# Substitutions in a minibinder against a DUF1667 protein

The target is a DUF1667 domain-containing protein from Eubacteriales, and the sequence used here may be just one domain of it. The binding site spans several strands and the loops and helices around them, mixing nonpolar side chains with threonines and positively charged residues.

Target sequence: MGKEKELVCICCPLGCRLKVFAEDGKTCVLGNHCKRGKEYAIKELFHPMRSLTTTVRVKGGAYPLVPVRTNREIPKEKIMECMKILKGMIVTAPVKTGDILIKDIAGTGSDIIASKDSGASFQDLDKML

Starting minibinder, 69 residues: GFFFADLSPEEFFEMMLEVMEKLAKIAKKKGIKFTEEEIADLFMMVEFNPEFEDDEDLERAVEQFAKRR

Here is the predicted structure of the unmutated complex.
Amino acid sequence: MGKEKELVCICCPLGCRLKVFAEDGKTCVLGNHCKRGKEYAIKELFHPMRSLTTTVRVKGGAYPLVPVRTNREIPKEKIMECMKILKGMIVTAPVKTGDILIKDIAGTGSDIIASKDSGASFQDLDKML
Amino acid sequence: GFFFADLSPEEFFEMMLEVMEKLAKIAKKKGIKFTEEEIADLFMMVEFNPEFEDDEDLERAVEQFAKRR
Repeated sequence: MGKEKELVCICCPLGCRLKVFAEDGKTCVLGNHCKRGKEYAIKELFHPMRSLTTTVRVKGGAYPLVPVRTNREIPKEKIMECMKILKGMIVTAPVKTGDILIKDIAGTGSDIIASKDSGASFQDLDKML
Repeated sequence: GFFFADLSPEEFFEMMLEVMEKLAKIAKKKGIKFTEEEIADLFMMVEFNPEFEDDEDLERAVEQFAKRR
């Protein structure tokens, strides 16, 4: 479902009642009488925080992907930047749950940590020995 | 997909494995060979793109991905 907020503008004495929501990827503001009220409403909409759970590529593991997550919530607007970084990333097995794979991803203050173990493929090692 | 409800690490890992296996089976049924790396890319495409939400969407995802390569 889309996000929606109702606010009372604090930018001027009029106290405009604002309705802020996202529709088809666009931010809509209703009820403002000035640009400050619109800017205030947009700022409040852009403070949403999210945790991020996704995968990264693993080299030399039992599976080609390992689950990862942020260890703190991050600003929603940073999620796409984080995903671009993570999609370009390859880690080498072994990886253990809780390993920090990236510190302070995209300047968010959050680290990216492994959510599961990804062990090295011992069968491949045995074949080489 | 991209904005899932919180899943436990165990639940997310199991879902990852199930979806990857389903994608591989669909590709095999269609006679399409994907490398292990391509299956990983396909899973990440499904994970990232909200138009792919359930098993009905996986066949289309395989078809779209195969056309792109």

All structures and outcomes below are computed predictions, so real binding may differ.

The starting binder meets the target mainly through two helices. From helix 1, F12, F13, M16, L17 and M20 cover a surface that includes target T53 to T55, Y63 to L65 and P67. From helix 2, A40, F43 and M44 gather around target L65, D41 forms a salt bridge with target R57, and E47 hydrogen bonds to target T54 and T55. Each trial is made on, and compared with, the best design so far, called the baseline.

## Trial 1: L17V and E47R

Together, L17V and E47R are predicted to be severely damaging. In the baseline, binder L17 rests against target Y63, while binder E47 hydrogen bonds to target T54 and T55. The variant cannot be placed reliably on the target, so its contacts are unknown. This trial alone cannot apportion the loss, and neither substitution is kept.

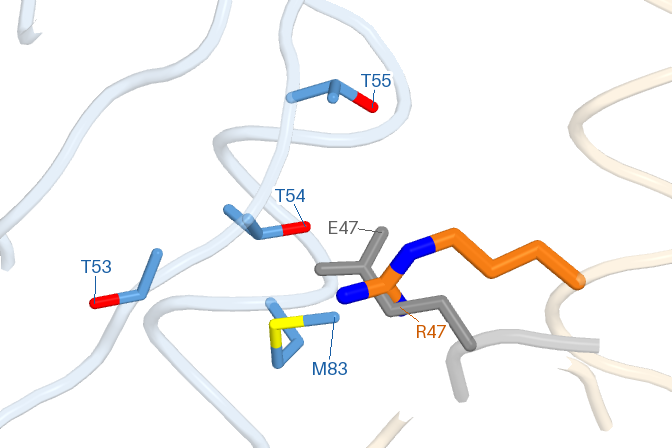
The E47R substitution, with the old side chain in gray, the new one in orange, and target T53, T54, T55 and M83 in blue. Here and below, any dashes link polar atoms that lie close in one sampled model; a bond that most other predictions lack is treated as absent in the text.

## Trial 2: A40I

A40I is predicted to diminish binding. The alanine, on helix 2, sits against target P64 and L65, and with isoleucine there is no dependable model of the complex. A likely explanation is that a branched side chain needs more room than this close approach allows. A40 stays.

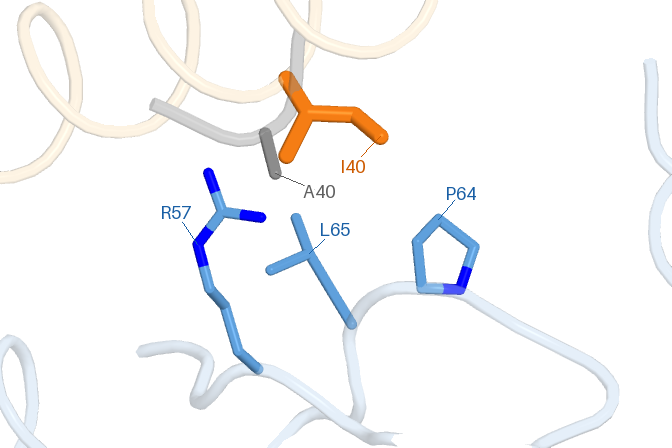
A40I with target R57, P64 and L65.

## Trial 3: F13W

F13W is predicted to be tolerated, with no clear gain. On helix 1, tryptophan touches target Y63, P67 and K116, just as phenylalanine does, while binder M20 loses its contact with target P64. The site seems to have room for a larger ring without rewarding it, and the baseline keeps F13.

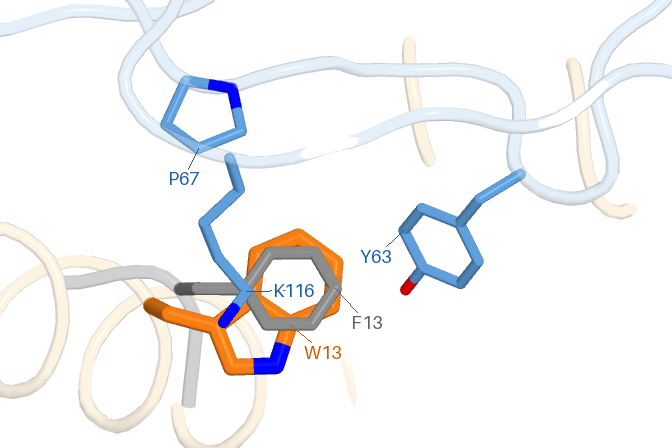
F13W with target Y63, P67 and K116.

## Trial 4: D41N

With D41N, the modelled interaction is about as strong as before. The salt bridge from helix 2 to target R57 becomes a hydrogen bond, and binder F48 picks up a contact with target K87. A neutral polar partner appears sufficient for this arginine. The substitution is not carried forward.

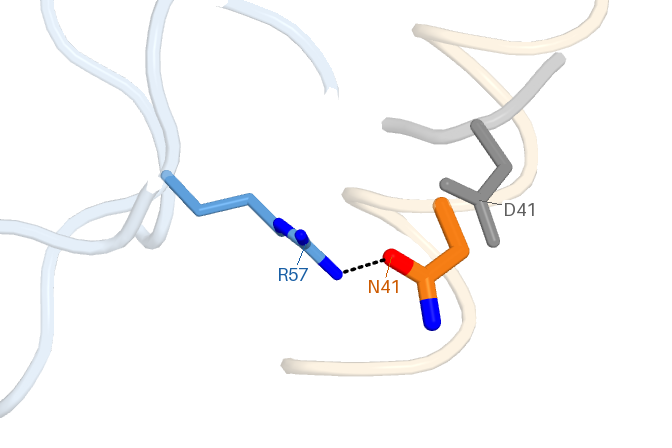
D41N beside target R57.

## Trial 5: E47R

E47R on its own gives a large predicted loss. The glutamate on helix 2 hydrogen bonds to target T54 and T55, whereas the arginine variant has no trustworthy bound arrangement. Arginine is longer, positively charged and a hydrogen bond donor, so it probably cannot stand in for a carboxylate acceptor here. This substitution is enough to account for the outcome of trial 1, leaving the effect of L17V unknown. E47 is retained.

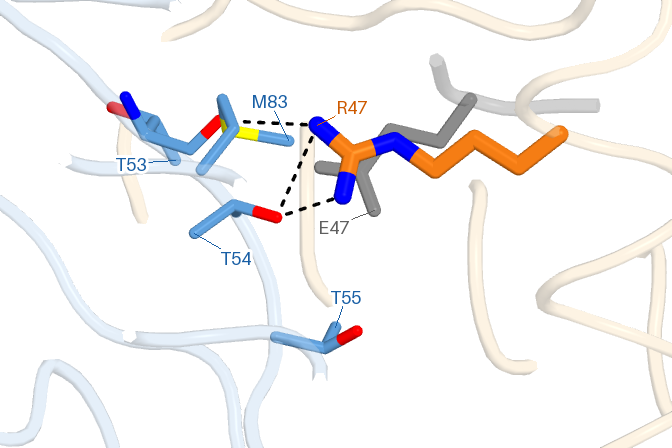
E47R with target T53, T54, T55 and M83.

## Trial 6: F48M

F48M is predicted to boost binding and enters the baseline. Phenylalanine at this helix 2 position lies against target M80 and M83. Methionine keeps both contacts and also reaches target K87. A flexible side chain may settle against this target helix more easily than a rigid ring, although the trial does not separate the value of the added contact from that of removing the ring.

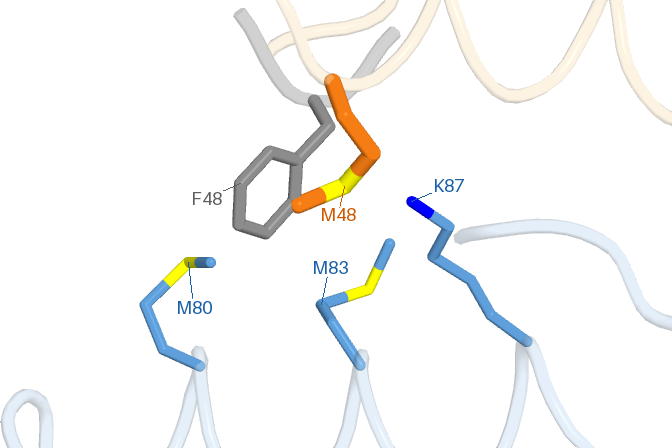
F48M with target M80, M83 and K87.

## Trial 7: P9D

The modelled interaction gets much stronger with P9D. In the baseline, this helix 1 proline only grazes target S115 and K116. Aspartate sits against target S115 and R69 and forms a salt bridge with the arginine. The gain plausibly comes from giving that positive charge a partner, which proline cannot do. The baseline now carries P9D and F48M.

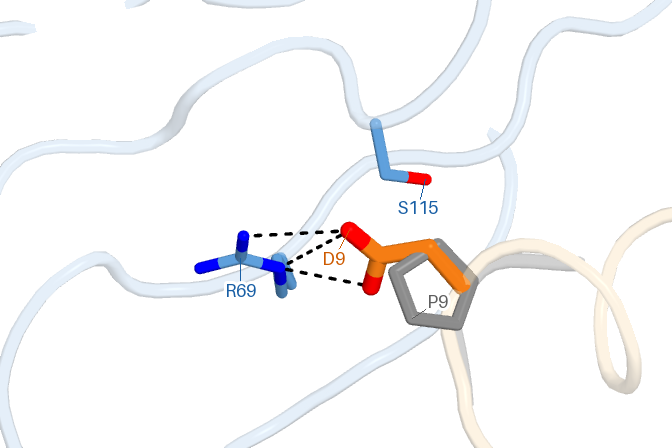
P9D with target R69 and S115.

## Trial 8: F13E

F13E is predicted to be damaging. Glutamate stays in touch with target P67 and K116 and forms a salt bridge with the lysine, but it gives up the ring's contact with target Y63. Binder E10 also loses its own salt bridge to target K116, so one ion pair merely replaces another.

Elsewhere, binder M16 and M20 gain contact with target Y63, binder M20 leaves target P64, and binder E21 meets target M128. These shifts apparently do not make up for putting a charge where a ring covered nonpolar surface. F13 stays.

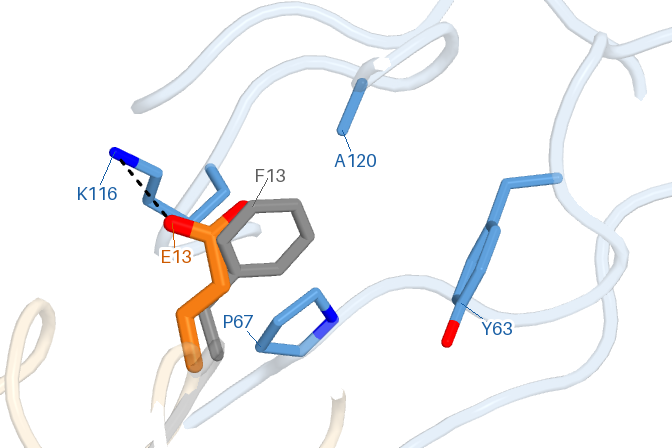
F13E with target Y63, P67, K116 and A120.

## Trial 9: F43A

F43A brings a predicted loss. Phenylalanine reaches from helix 2 to target T55 and L65, while alanine makes no lasting contact. Binder F12 and M16 also lose target P67, and binder M44 loses target V56, suggesting that the ring helps seat its neighbors. New hydrogen bonds from binder D9 to target T53 and S115, and a contact between binder F3 and target M80, do not rescue the variant. The baseline keeps F43.

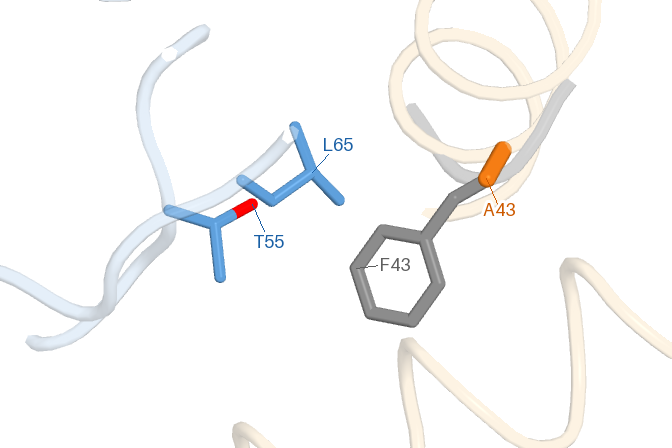
F43A with target T55 and L65.

## Trial 10: A40G

A40G leaves predicted binding essentially unchanged. Without the methyl group, the binder makes only glancing contact here with target P64 and L65. Taken with A40I, this suggests that being small matters more at this position than the packing alanine supplies. Glycine is not adopted.

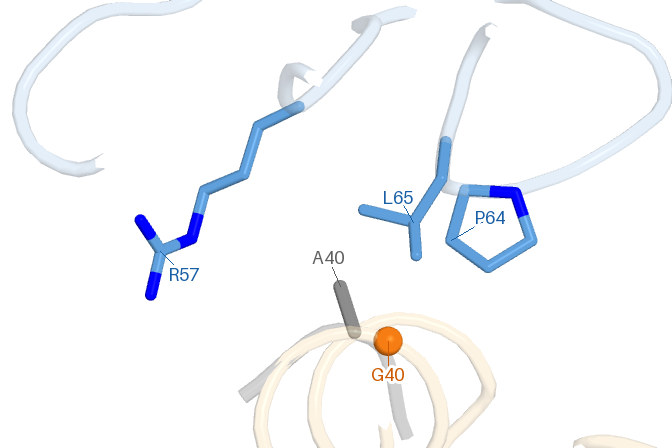
A40G with target R57, P64 and L65.

## Trial 11: F43Y

F43Y is predicted to be tolerated, and the baseline stays as it is. Tyrosine covers target T55 and L65 as phenylalanine does. Set beside F43A, the result points to the bulky ring as the useful feature, with the added hydroxyl making little difference.

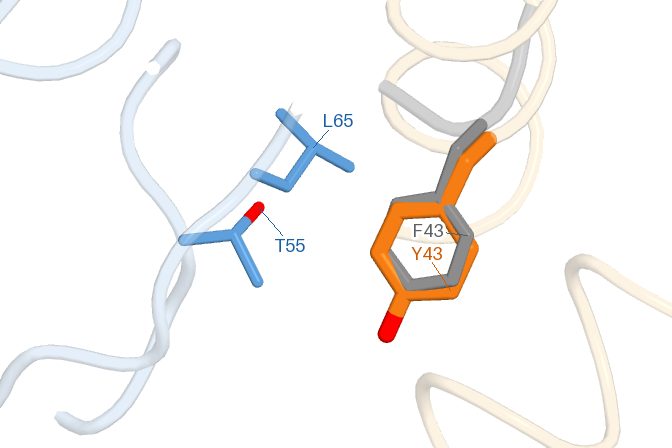
F43Y with target T55 and L65.

## Trial 12: F2P

F2P produces neither a predicted gain nor a loss. Although this binder loop residue touches target I79 and M83 in the starting model, it has no consistent contact in the current baseline, and proline has none either. Binder M20 gains a contact with target M128, to no evident effect. F2 is retained.

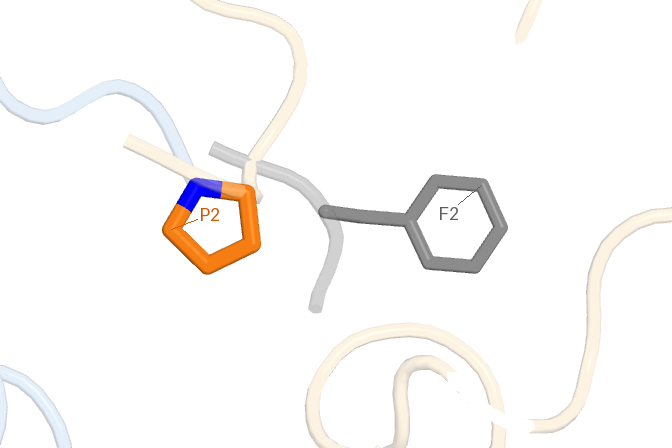
F2P, with the old binder laid onto the new pose and no target residue near enough to draw.

## Trial 13: L17I and M20L

The pair L17I and M20L is predicted to be advantageous, and both join the baseline. On helix 1, I17 keeps the contact that leucine made with target Y63. Binder position 20 shifts from target P64 to Y63 and L65. In addition, binder M16 gains target Y63, and binder A24 meets target M128.

The branched side chains may fit the helix more snugly against this nonpolar patch. The contacts change more at position 20, but neither substitution is tested alone, so the credit belongs to the pair.

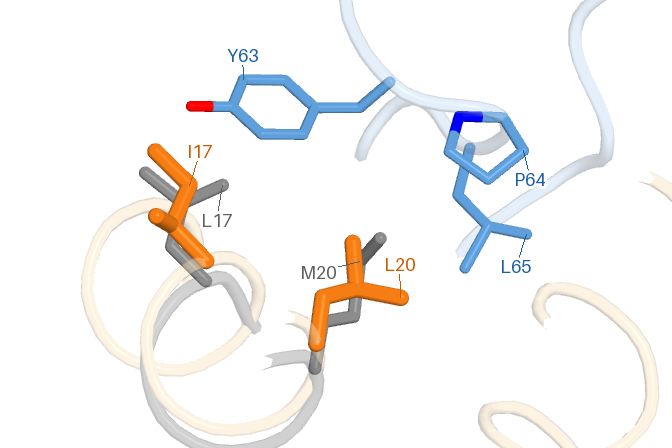
L17I and M20L with target Y63, P64 and L65.

## Trial 14: F34M

The modelled interaction holds steady with F34M. In this binder loop, both side chains only brush target L129, which suggests a peripheral position. Binder E36 comes near the similarly charged target D126, and binder M16 loses target Y63, without a clear net cost. The substitution is not kept.

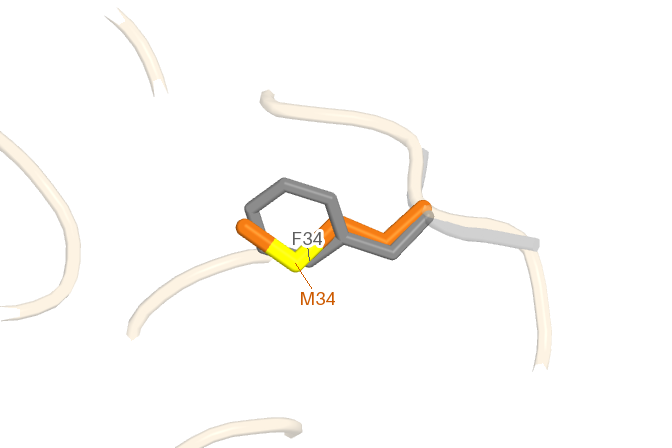
F34M, with no target residue close enough to be shown.

## Trial 15: M48G

M48G is predicted to be tolerated. Methionine lies against target M83 and K87, whereas glycine has no persistent contact, and binder E47 loses its hydrogen bond to the backbone of target T55. The contacts do not explain why this costs so little. One possibility is that the earlier gain from F48M owed more to removing the ring than to anything methionine adds, though the baseline has changed since then. M48 stays.

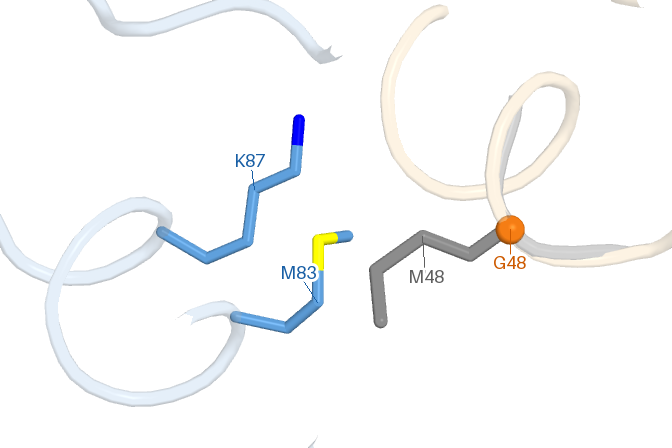
M48G with target M83 and K87.

## Trial 16: F13H

Predicted binding is about the same with F13H. In the current baseline, binder F13 touches target P67 and K116, and histidine preserves both contacts, while binder M16 loses target Y63. A smaller, more polar ring thus seems adequate where glutamate was not. The baseline is unchanged.

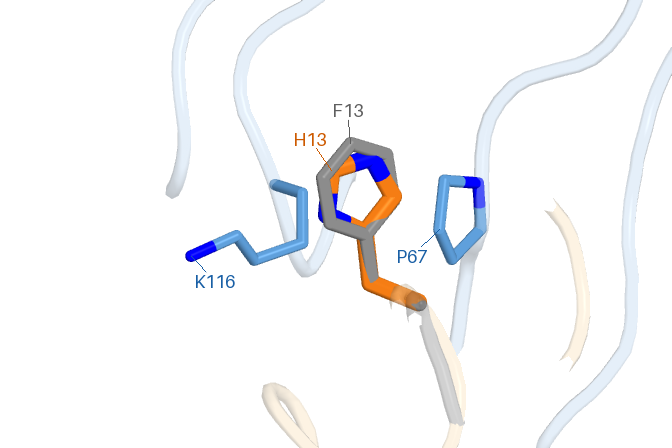
F13H with target P67 and K116.

## Trial 17: F13W

F13W, now made on the updated baseline, is again predicted to be neutral. Tryptophan rests on target P67 and K116 like phenylalanine, and binder M16 loses its contact with target Y63. The variants at this position suggest a preference for an aromatic ring, with little regard for its size. F13 is retained.

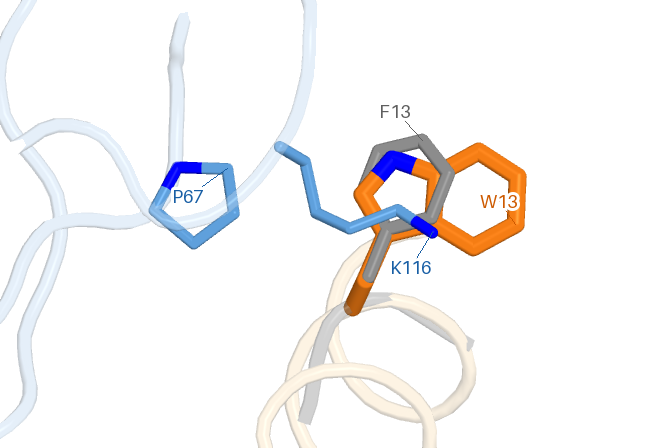
F13W with target P67 and K116.

## The final design: P9D, L17I, M20L and F48M

The best design overall is the baseline set in trial 13. Its interface is modelled with confidence, and it is predicted to be a large improvement on the starting binder.

Final sequence: GFFFADLSDEEFFEMMIEVLEKLAKIAKKKGIKFTEEEIADLFMMVEMNPEFEDDEDLERAVEQFAKRR

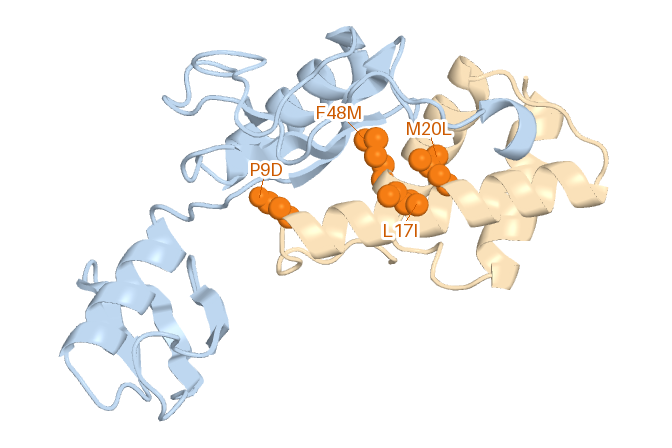
The whole final complex, with the target in pale blue, the binder in pale orange and the side chains that differ from the start as orange spheres.

## What this target wants from a binder

The predictions favor a nonpolar center with acidic side chains at particular points around it. Binder E47 hydrogen bonds to target T54 and T55 and, in the final model, pairs with target K87. Binder D9, paired with target R69, gives the largest predicted gain. Binder position 41 is less demanding, as either aspartate or asparagine serves for target R57.

In the center, the models favor phenylalanine or tyrosine at binder position 43, over target T55 and L65, and an aromatic ring at position 13, by target P67 and K116. Binder I17 and L20 together suit the patch around target Y63 and L65, and binder position 40 is best kept small. At binder position 48, methionine is preferred to phenylalanine, though glycine does about as well as methionine. Binder F12, M16 and M44 also line the interface but are untested, while the substitutions tried at loop positions 2 and 34 make little difference.

The predictions argue most strongly against arginine at binder position 47. They also disfavor a bulky branched residue at 40, trimming the ring at 43 to alanine, and glutamate at 13, where the new salt bridge comes at the expense of an existing one.